# Tuning a nanobody against a Peribacillus thioredoxin family protein

The target was a thioredoxin family protein from Peribacillus: MSIHSFSLEQLQQNILDNEIYGIYIYTPICGTCQVASKMLTVVESMLHELKVERIDLNFLPDLANHYKIESVPCFLLFENGTLKERIYAFQSVPDLYTKLNR

The starting nanobody, numbered sequentially: QVQLQESGGGLVQAGGSLRLSCAASERFFKHSAMGWFRQAPGREREFLAQIISDDDKAYYAESVKDRTTISRDNAKNTVYLEMNNLNADDTGIYFCAAFVESPGDPPRVAWYWGQGTQVTVSS

Co-folded model of the target and the binder:
């Protein structure tokens, strides 16, 4: 079993169980998703309270409808169970850090 | 605007096979994938198989890979799903999907769904 076999229900529980929680959504054919993921990894190393789950949309397609995701790459930031940031543009590490620093 | 139309659903006996077709309104040469998903009653939509337009490489969900084949006919702009040895757990709505990289700054991947076709496996 791999990490990208999460159910929507499990993911929603994780959002509630963590004060700060991130979801990074990608697909395998997405060329820019690799670069965005690398930027996110750098930001994760600087924001130790942030927990991030990386989701291949193929294995959880209903996530897109549930959170109104229109394209990938996409990052969703939750604080105390509430969606606070929706990011489609991964411009730079400093820009991403500023958006995610809670 | 991409339109997808599934066909080939219906009633199938347990142990039988299905062959579904998905016709796309546009031809995809690069940076796209077409695939099949299904949704059983009361369950989330589940990935089955995907074929990449660039090289026709196919990917399968582990749970069905031993009895499932995805293929493409470029002349007809159509993707097929064959699945053998069906059982009651295979009952559901089968959806075709396309994932297409669109131009942008930066480029992003969007998706399109078909309407779905019902497959019912009788015991």

The structures here were modeled, so read every effect on binding as a prediction rather than a measurement.

## Trial 1: A33N + V109I

The binder's Ala33, in CDR1, rested against target Ile29. Val109, in CDR3, touched target Ile29, Cys30 and Val72, and formed a backbone-to-backbone hydrogen bond with Val72.

The double variant was predicted to be a worse binder than the baseline, the best design so far. It had no reliable pose. Both replacements added bulk near Ile29, so crowding was possible, but neither could be singled out.

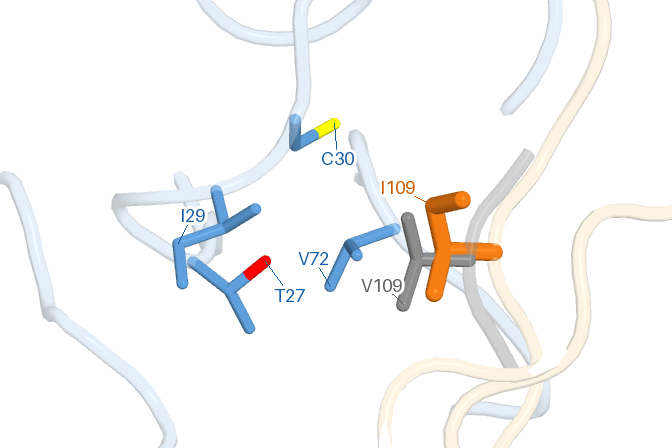
V109I near target Thr27, Ile29, Cys30 and Val72, with the old side chain gray, the new one orange and target residues blue. The close-ups each come from a single predicted structure, whose polar contacts are dashed; only those that persist from model to model count as bonds in the text.

## Trial 2: F99S

The binder's Phe99, in CDR3, lay against Thr27 in a target loop.

Introduced into this binder, F99S was a large setback for predicted binding, and the model could not place the variant with confidence. Serine is far smaller than phenylalanine and probably left a gap where the ring had supported the interface.

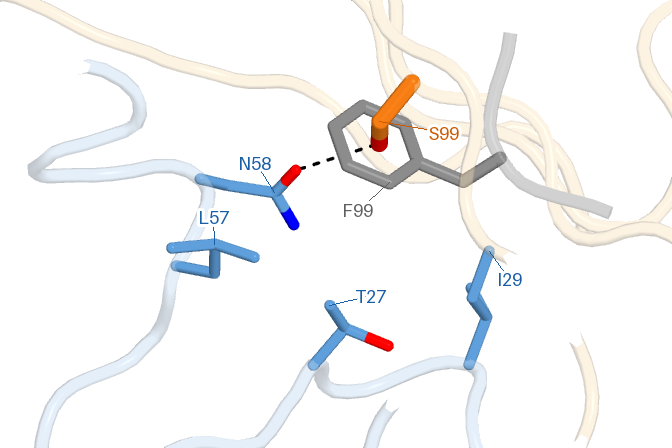
F99S with target Thr27, Ile29, Leu57 and Asn58.

## Trial 3: W111R

Trp111, in CDR3, spread across target Leu57, Ala64, Ile69, Glu70, Ser71 and Val72.

Taken on its own, W111R appeared to strongly disfavor binding in the model. No dependable pose emerged. Arginine likely could not match the broad ring's fit, and would have brought a charge into a largely nonpolar patch.

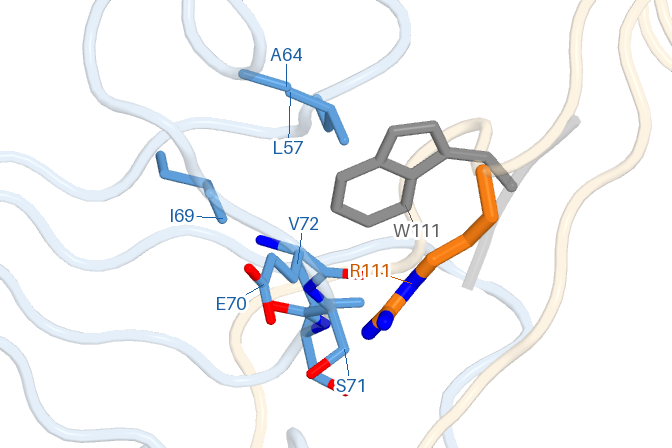
W111R, overlaid on the baseline pose, with target Leu57, Ala64, Ile69 and Val72.

## Trial 4: V109D + W111K

These CDR3 positions both touched target Val72, with Val109 also reaching Cys30 and Trp111 reaching Leu57 and Ile69.

The variant's computed binding fell far below the baseline's, and its placement was uncertain. Burying charges costs them their contact with water, which plausibly made this pair a poor substitute for two hydrophobic side chains.

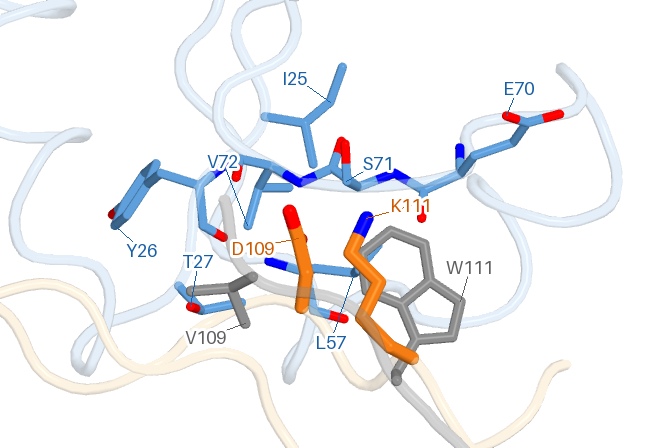
V109D + W111K, overlaid on the baseline pose, near target Thr27, Leu57, Glu70 and Val72.

## Trial 5: A33N + I52S

The binder's Ala33 sat against target Ile29, which Ile52 in CDR2 only grazed.

This variant was predicted to be a far better binder and became the baseline. Asn33 kept the contact with Ile29 and hydrogen-bonded to its backbone, while Ser52 settled against the same residue. The pose shifted: binder Gln50 also reached Ile29, and the backbone of binder Asp105 bonded to target Gln91.

There were costs. Binder Arg45 lost its salt bridge and hydrogen bond to target Asp62, binder Glu44 came near that like charge, and Phe99 left target Thr27. Since A33N also featured in trial 1, its partner evidently mattered. The smaller serine may have made room for a closer fit around Ile29.

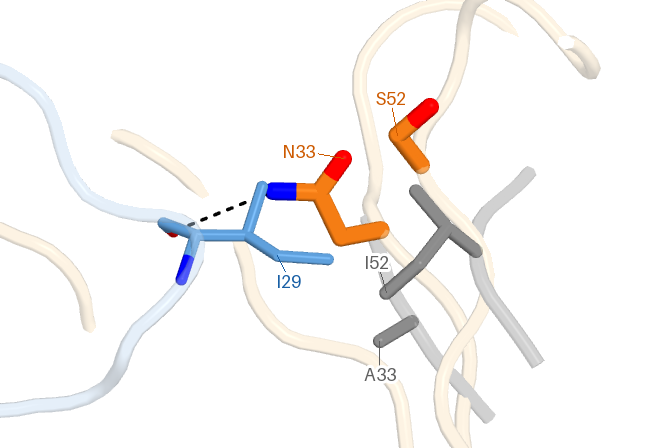
A33N + I52S around target Ile29.

## Trial 6: P106W + V109Y

In CDR3, Pro106 leaned on target Ala89, while Val109 touched target Cys30 and Val72.

Together, the replacements were a major setback for modeled binding. Trp106 reached target Thr32, Val35, Ala36, Ala89 and Phe90 and hydrogen-bonded to the Tyr88 backbone. Tyr109 kept the backbone bond to Val72 but no longer packed against it, and binder Asp105 lost its bond to Gln91. Despite the wider contact, two large rings may have strained the loop.

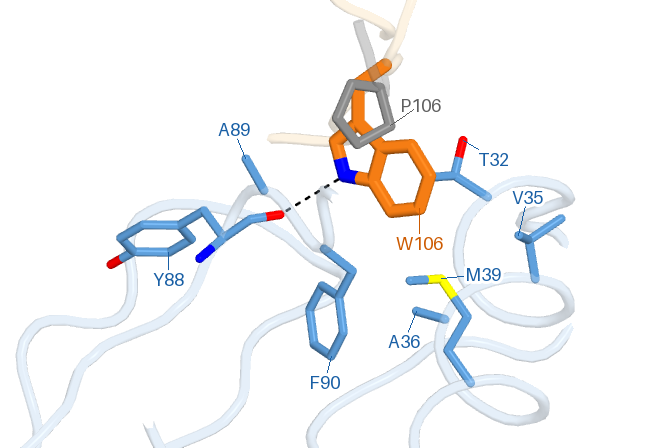
P106W among target Thr32, Val35, Ala36, Tyr88, Ala89 and Phe90.

## Trial 7: F99K + D105T

The binder's Phe99 now only brushed target Asn58, and Asp105 bonded through its backbone to target Gln91.

The pair appeared to weigh heavily against predicted binding, leaving no trustworthy pose. Removing the ring at 99 was a plausible cause, given trial 2, although threonine could also have altered the loop.

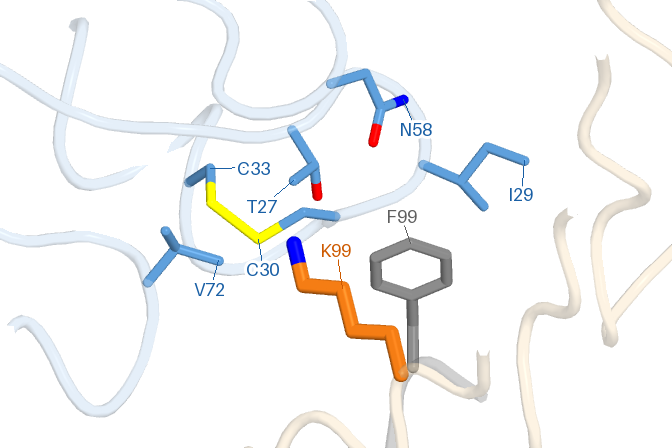
F99K, overlaid on the baseline pose, near target Thr27, Ile29, Asn58 and Val72.

## Trial 8: Y59R + R108T

Tyr59, in CDR2, had no consistent target contact. Arg108, in CDR3, hydrogen-bonded to target Ser71 and lay against both it and Tyr88.

The variant's expected binding badly underperformed the baseline. Arg59 merely skimmed target Pro28 and Ile29. Thr108 kept a bond to Ser71 but packed against Val72 and Pro73 instead. Losing arginine's long reach to Tyr88 may have hurt, as might placing a charge beside Ile29.

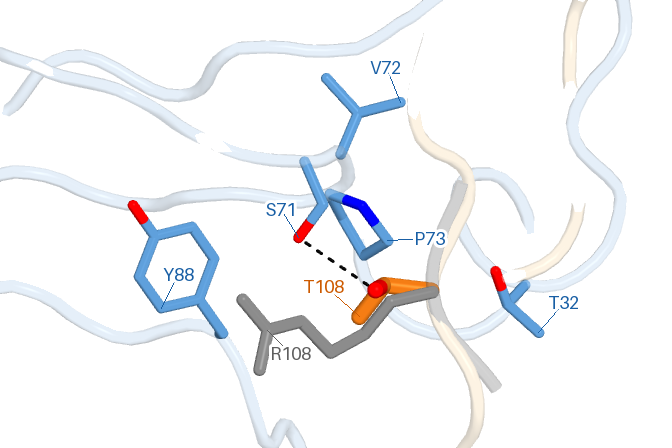
R108T with target Ser71, Val72, Pro73 and Tyr88.

## Trial 9: H31R + F99Y

His31, in CDR1, made no lasting contact with the target, and Phe99 only lightly touched target Asn58.

The variant was a better predicted binder, and both replacements joined the baseline. Tyr99 packed against target Thr27 and Asn58 and hydrogen-bonded to Asn58, while Arg31 found no stable partner. Keeping the ring and adding a hydroxyl seemed the likelier source of the gain, though it was not tested alone.

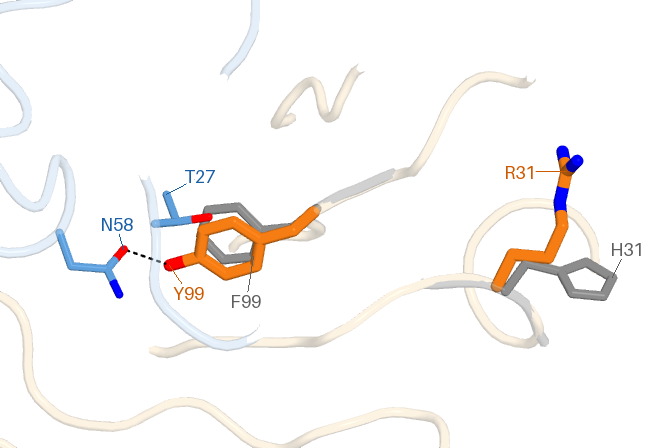
H31R + F99Y, shown with target Thr27 and Asn58.

## Trial 10: P106S + P107G

The binder's Pro106 rested on target Ala89 and Phe90. Pro107 sat against target Thr32 and bonded to it through its backbone.

Replacing both was a severe setback for computed binding. Ser106 only grazed Thr32, Gly107 kept just the backbone bond, and binder Asp105 lost its link to Gln91. The prolines probably supplied both nonpolar surface and the stiffness to hold CDR3 in shape.

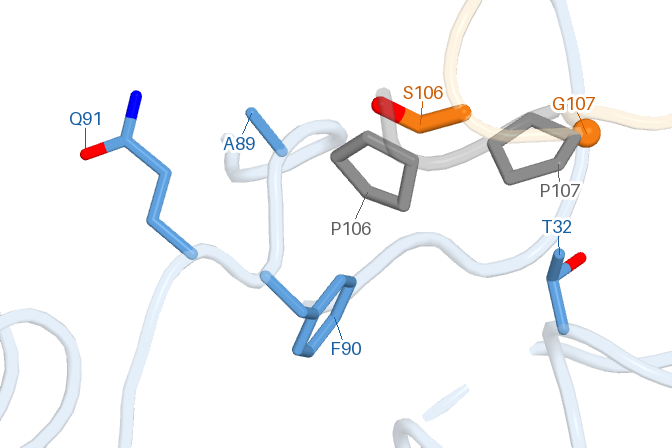
P106S + P107G near target Thr32, Ala89, Phe90 and Gln91.

## Trial 11: Y99F + E101V

In CDR3, Tyr99 touched target Thr27 and hydrogen-bonded to Asn58, while Glu101 made glancing contact with target Thr32.

The combination appeared to sharply disfavor modeled binding, and no clear pose was found. Phenylalanine lacks the hydroxyl, but earlier baselines had docked with it, so E101V may have contributed, perhaps by reshaping the loop.

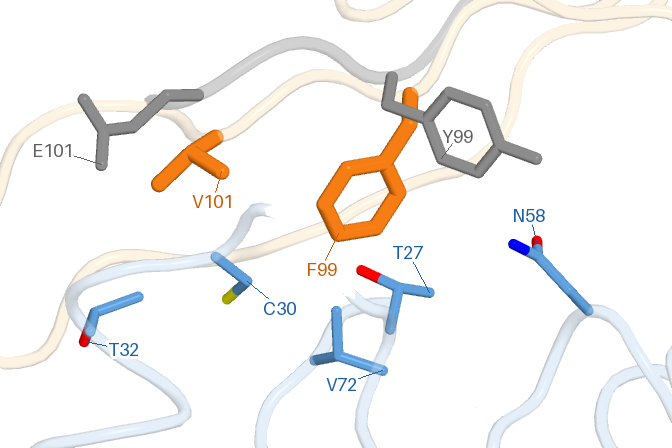
Y99F + E101V, overlaid on the baseline pose, with target Thr27, Thr32 and Asn58.

## Trial 12: S52R + D105Q

The binder's Ser52 nestled against target Ile29, and the Asp105 backbone bonded to target Gln91.

Predicted binding trailed the baseline by a wide margin, with no convincing placement. A long, charged arginine may not have fitted where serine met Ile29, though glutamine's part remained unknown.

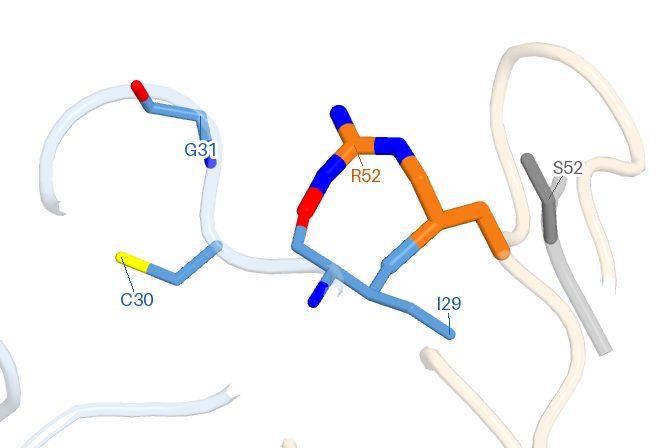
S52R beside target Ile29, Cys30 and Gly31.

## Trial 13: Y59I

In the current baseline, the binder's Tyr59 lay against target Ile29.

The Y59I variant was predicted to be a better binder and was carried forward. Ile59 touched both Pro28 and Ile29 of the target. Its compact, branched hydrocarbon probably matched these nonpolar loop residues better than a flat ring did, and as a lone replacement it could take the credit.

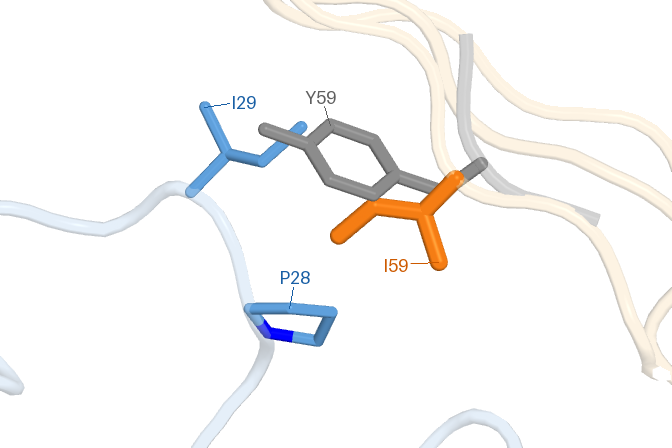
Y59I with target Pro28 and Ile29.

## Trial 14: V109L

The binder's Val109 packed against target Val72, and their backbones shared a hydrogen bond.

Introduced alone, V109L was a large setback for predicted binding. Leu109 kept both interactions and also touched Cys30, but other contacts disappeared: binder Gln50's bond to the target Pro28 backbone, Pro107's packing on target Thr32 and Trp111's on target Val72. The longer side chain may have wedged its neighbors away.

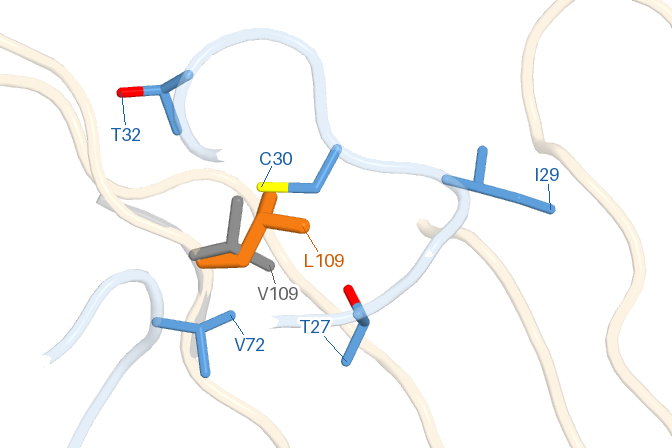
V109L among target Thr27, Ile29, Cys30, Thr32 and Val72.

## Trial 15: P106D + R108K

The binder's Pro106 covered target Ala89 and Phe90, while Arg108 engaged target Ser71 and Tyr88.

The pair appeared highly unfavorable for computed binding, and the pose was unresolved. Aspartate likely suited the nonpolar patch poorly, and lysine kept arginine's charge without its flat, hydrogen-bonding tip. Either could have been responsible.

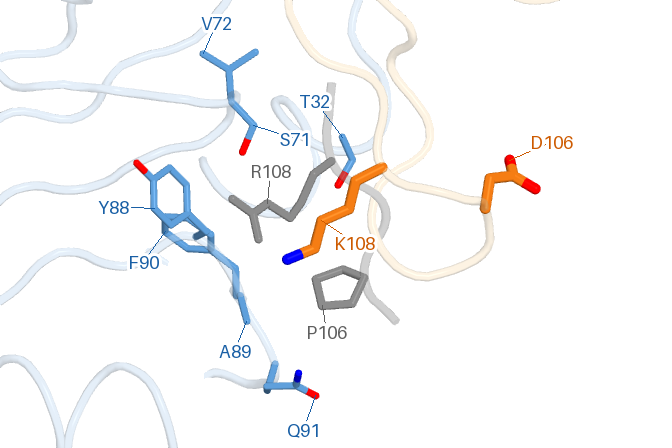
P106D + R108K, overlaid on the baseline pose, near target Ser71, Tyr88, Ala89 and Phe90.

## Trial 16: S52Y + V109A

The binder's Ser52 touched target Ile29, and Val109 sat against target Val72.

The variant's modeled binding greatly underperformed the baseline, without a credible pose. Tyrosine may have crowded Ile29 while alanine left the space beside Val72 underfilled.

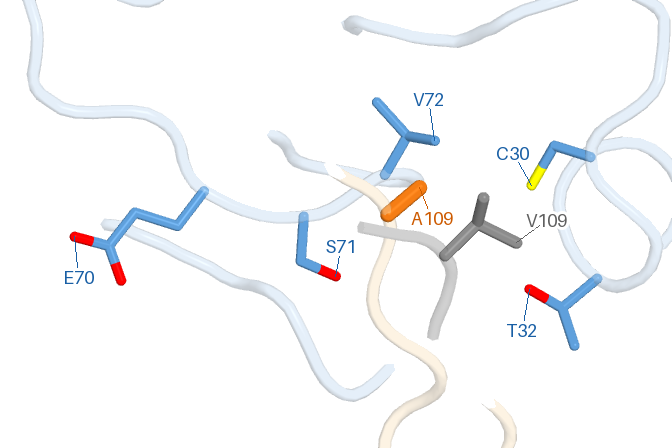
V109A near target Cys30, Thr32, Ser71 and Val72.

## Trial 17: K57T + D105S

Lys57, in CDR2, made only faint contact with target Ile29, and binder Asp105 bonded to target Gln91.

The variant was predicted to be about as good a binder as the baseline and was not adopted. Thr57 still grazed Ile29, and Ser105 kept the bond to Gln91. That bond came from the binder's backbone, which probably explained why serine could stand in.

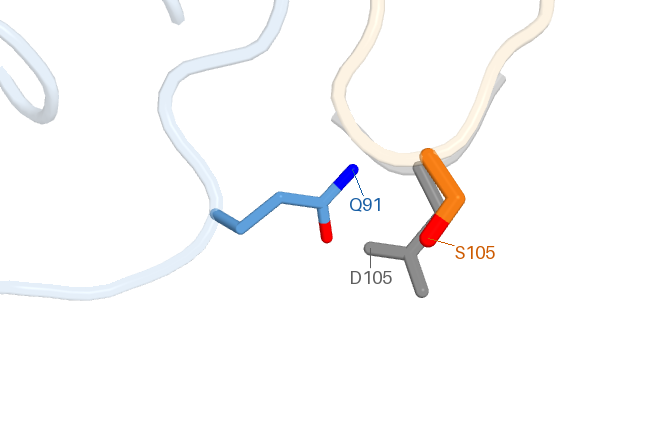
D105S with target Gln91.

## What this target wants from a binder

The best design carried H31R + A33N + I52S + Y59I + F99Y. It had a confidently modeled interface and was predicted to bind far better than the starting nanobody.

Its sequence: QVQLQESGGGLVQAGGSLRLSCAASERFFKRSNMGWFRQAPGREREFLAQISSDDDKAIYAESVKDRTTISRDNAKNTVYLEMNNLNADDTGIYFCAAYVESPGDPPRVAWYWGQGTQVTVSS

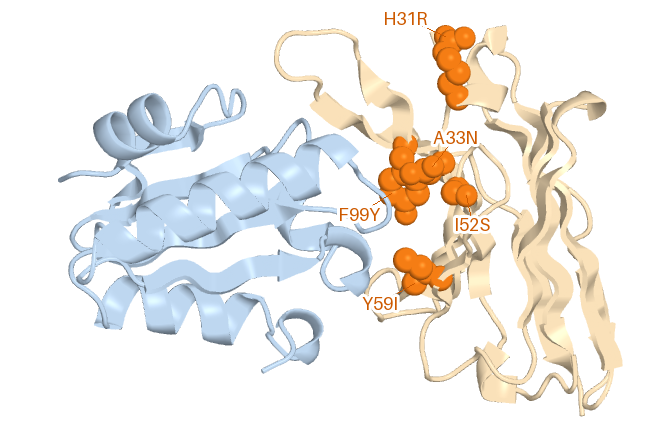
The final complex, with the target pale blue, the binder pale orange and side chains that differ from the start as orange spheres.

The predictions favor a close fit around target Pro28 and Ile29: asparagine at binder position 33 to bond with the backbone, a small serine at 52 and a nonpolar isoleucine at 59. At target Asn58, they favor hydrogen bonds from binder Gln50 and an aromatic Tyr99, with framework Phe37 and Phe47 packed alongside.

In CDR3, they favor keeping the binder's Pro106 against target Ala89 and Phe90, Pro107 against Thr32, and Arg108 against Ser71 and Tyr88. Valine looks the right size at 109, beside target Val72, and Trp111 supplies a broad ring for the patch around target Leu57 and Ile69. Binder positions 57 and 105 tolerated small polar residues in one pairing.

The predictions argue against bulk at 52, losing the ring at 99, replacing the prolines, resizing 109 and putting charge at 109 or 111, although several of these were tested only in pairs. Extra contacts at one position are no guarantee of better predicted binding when the surrounding fit suffers.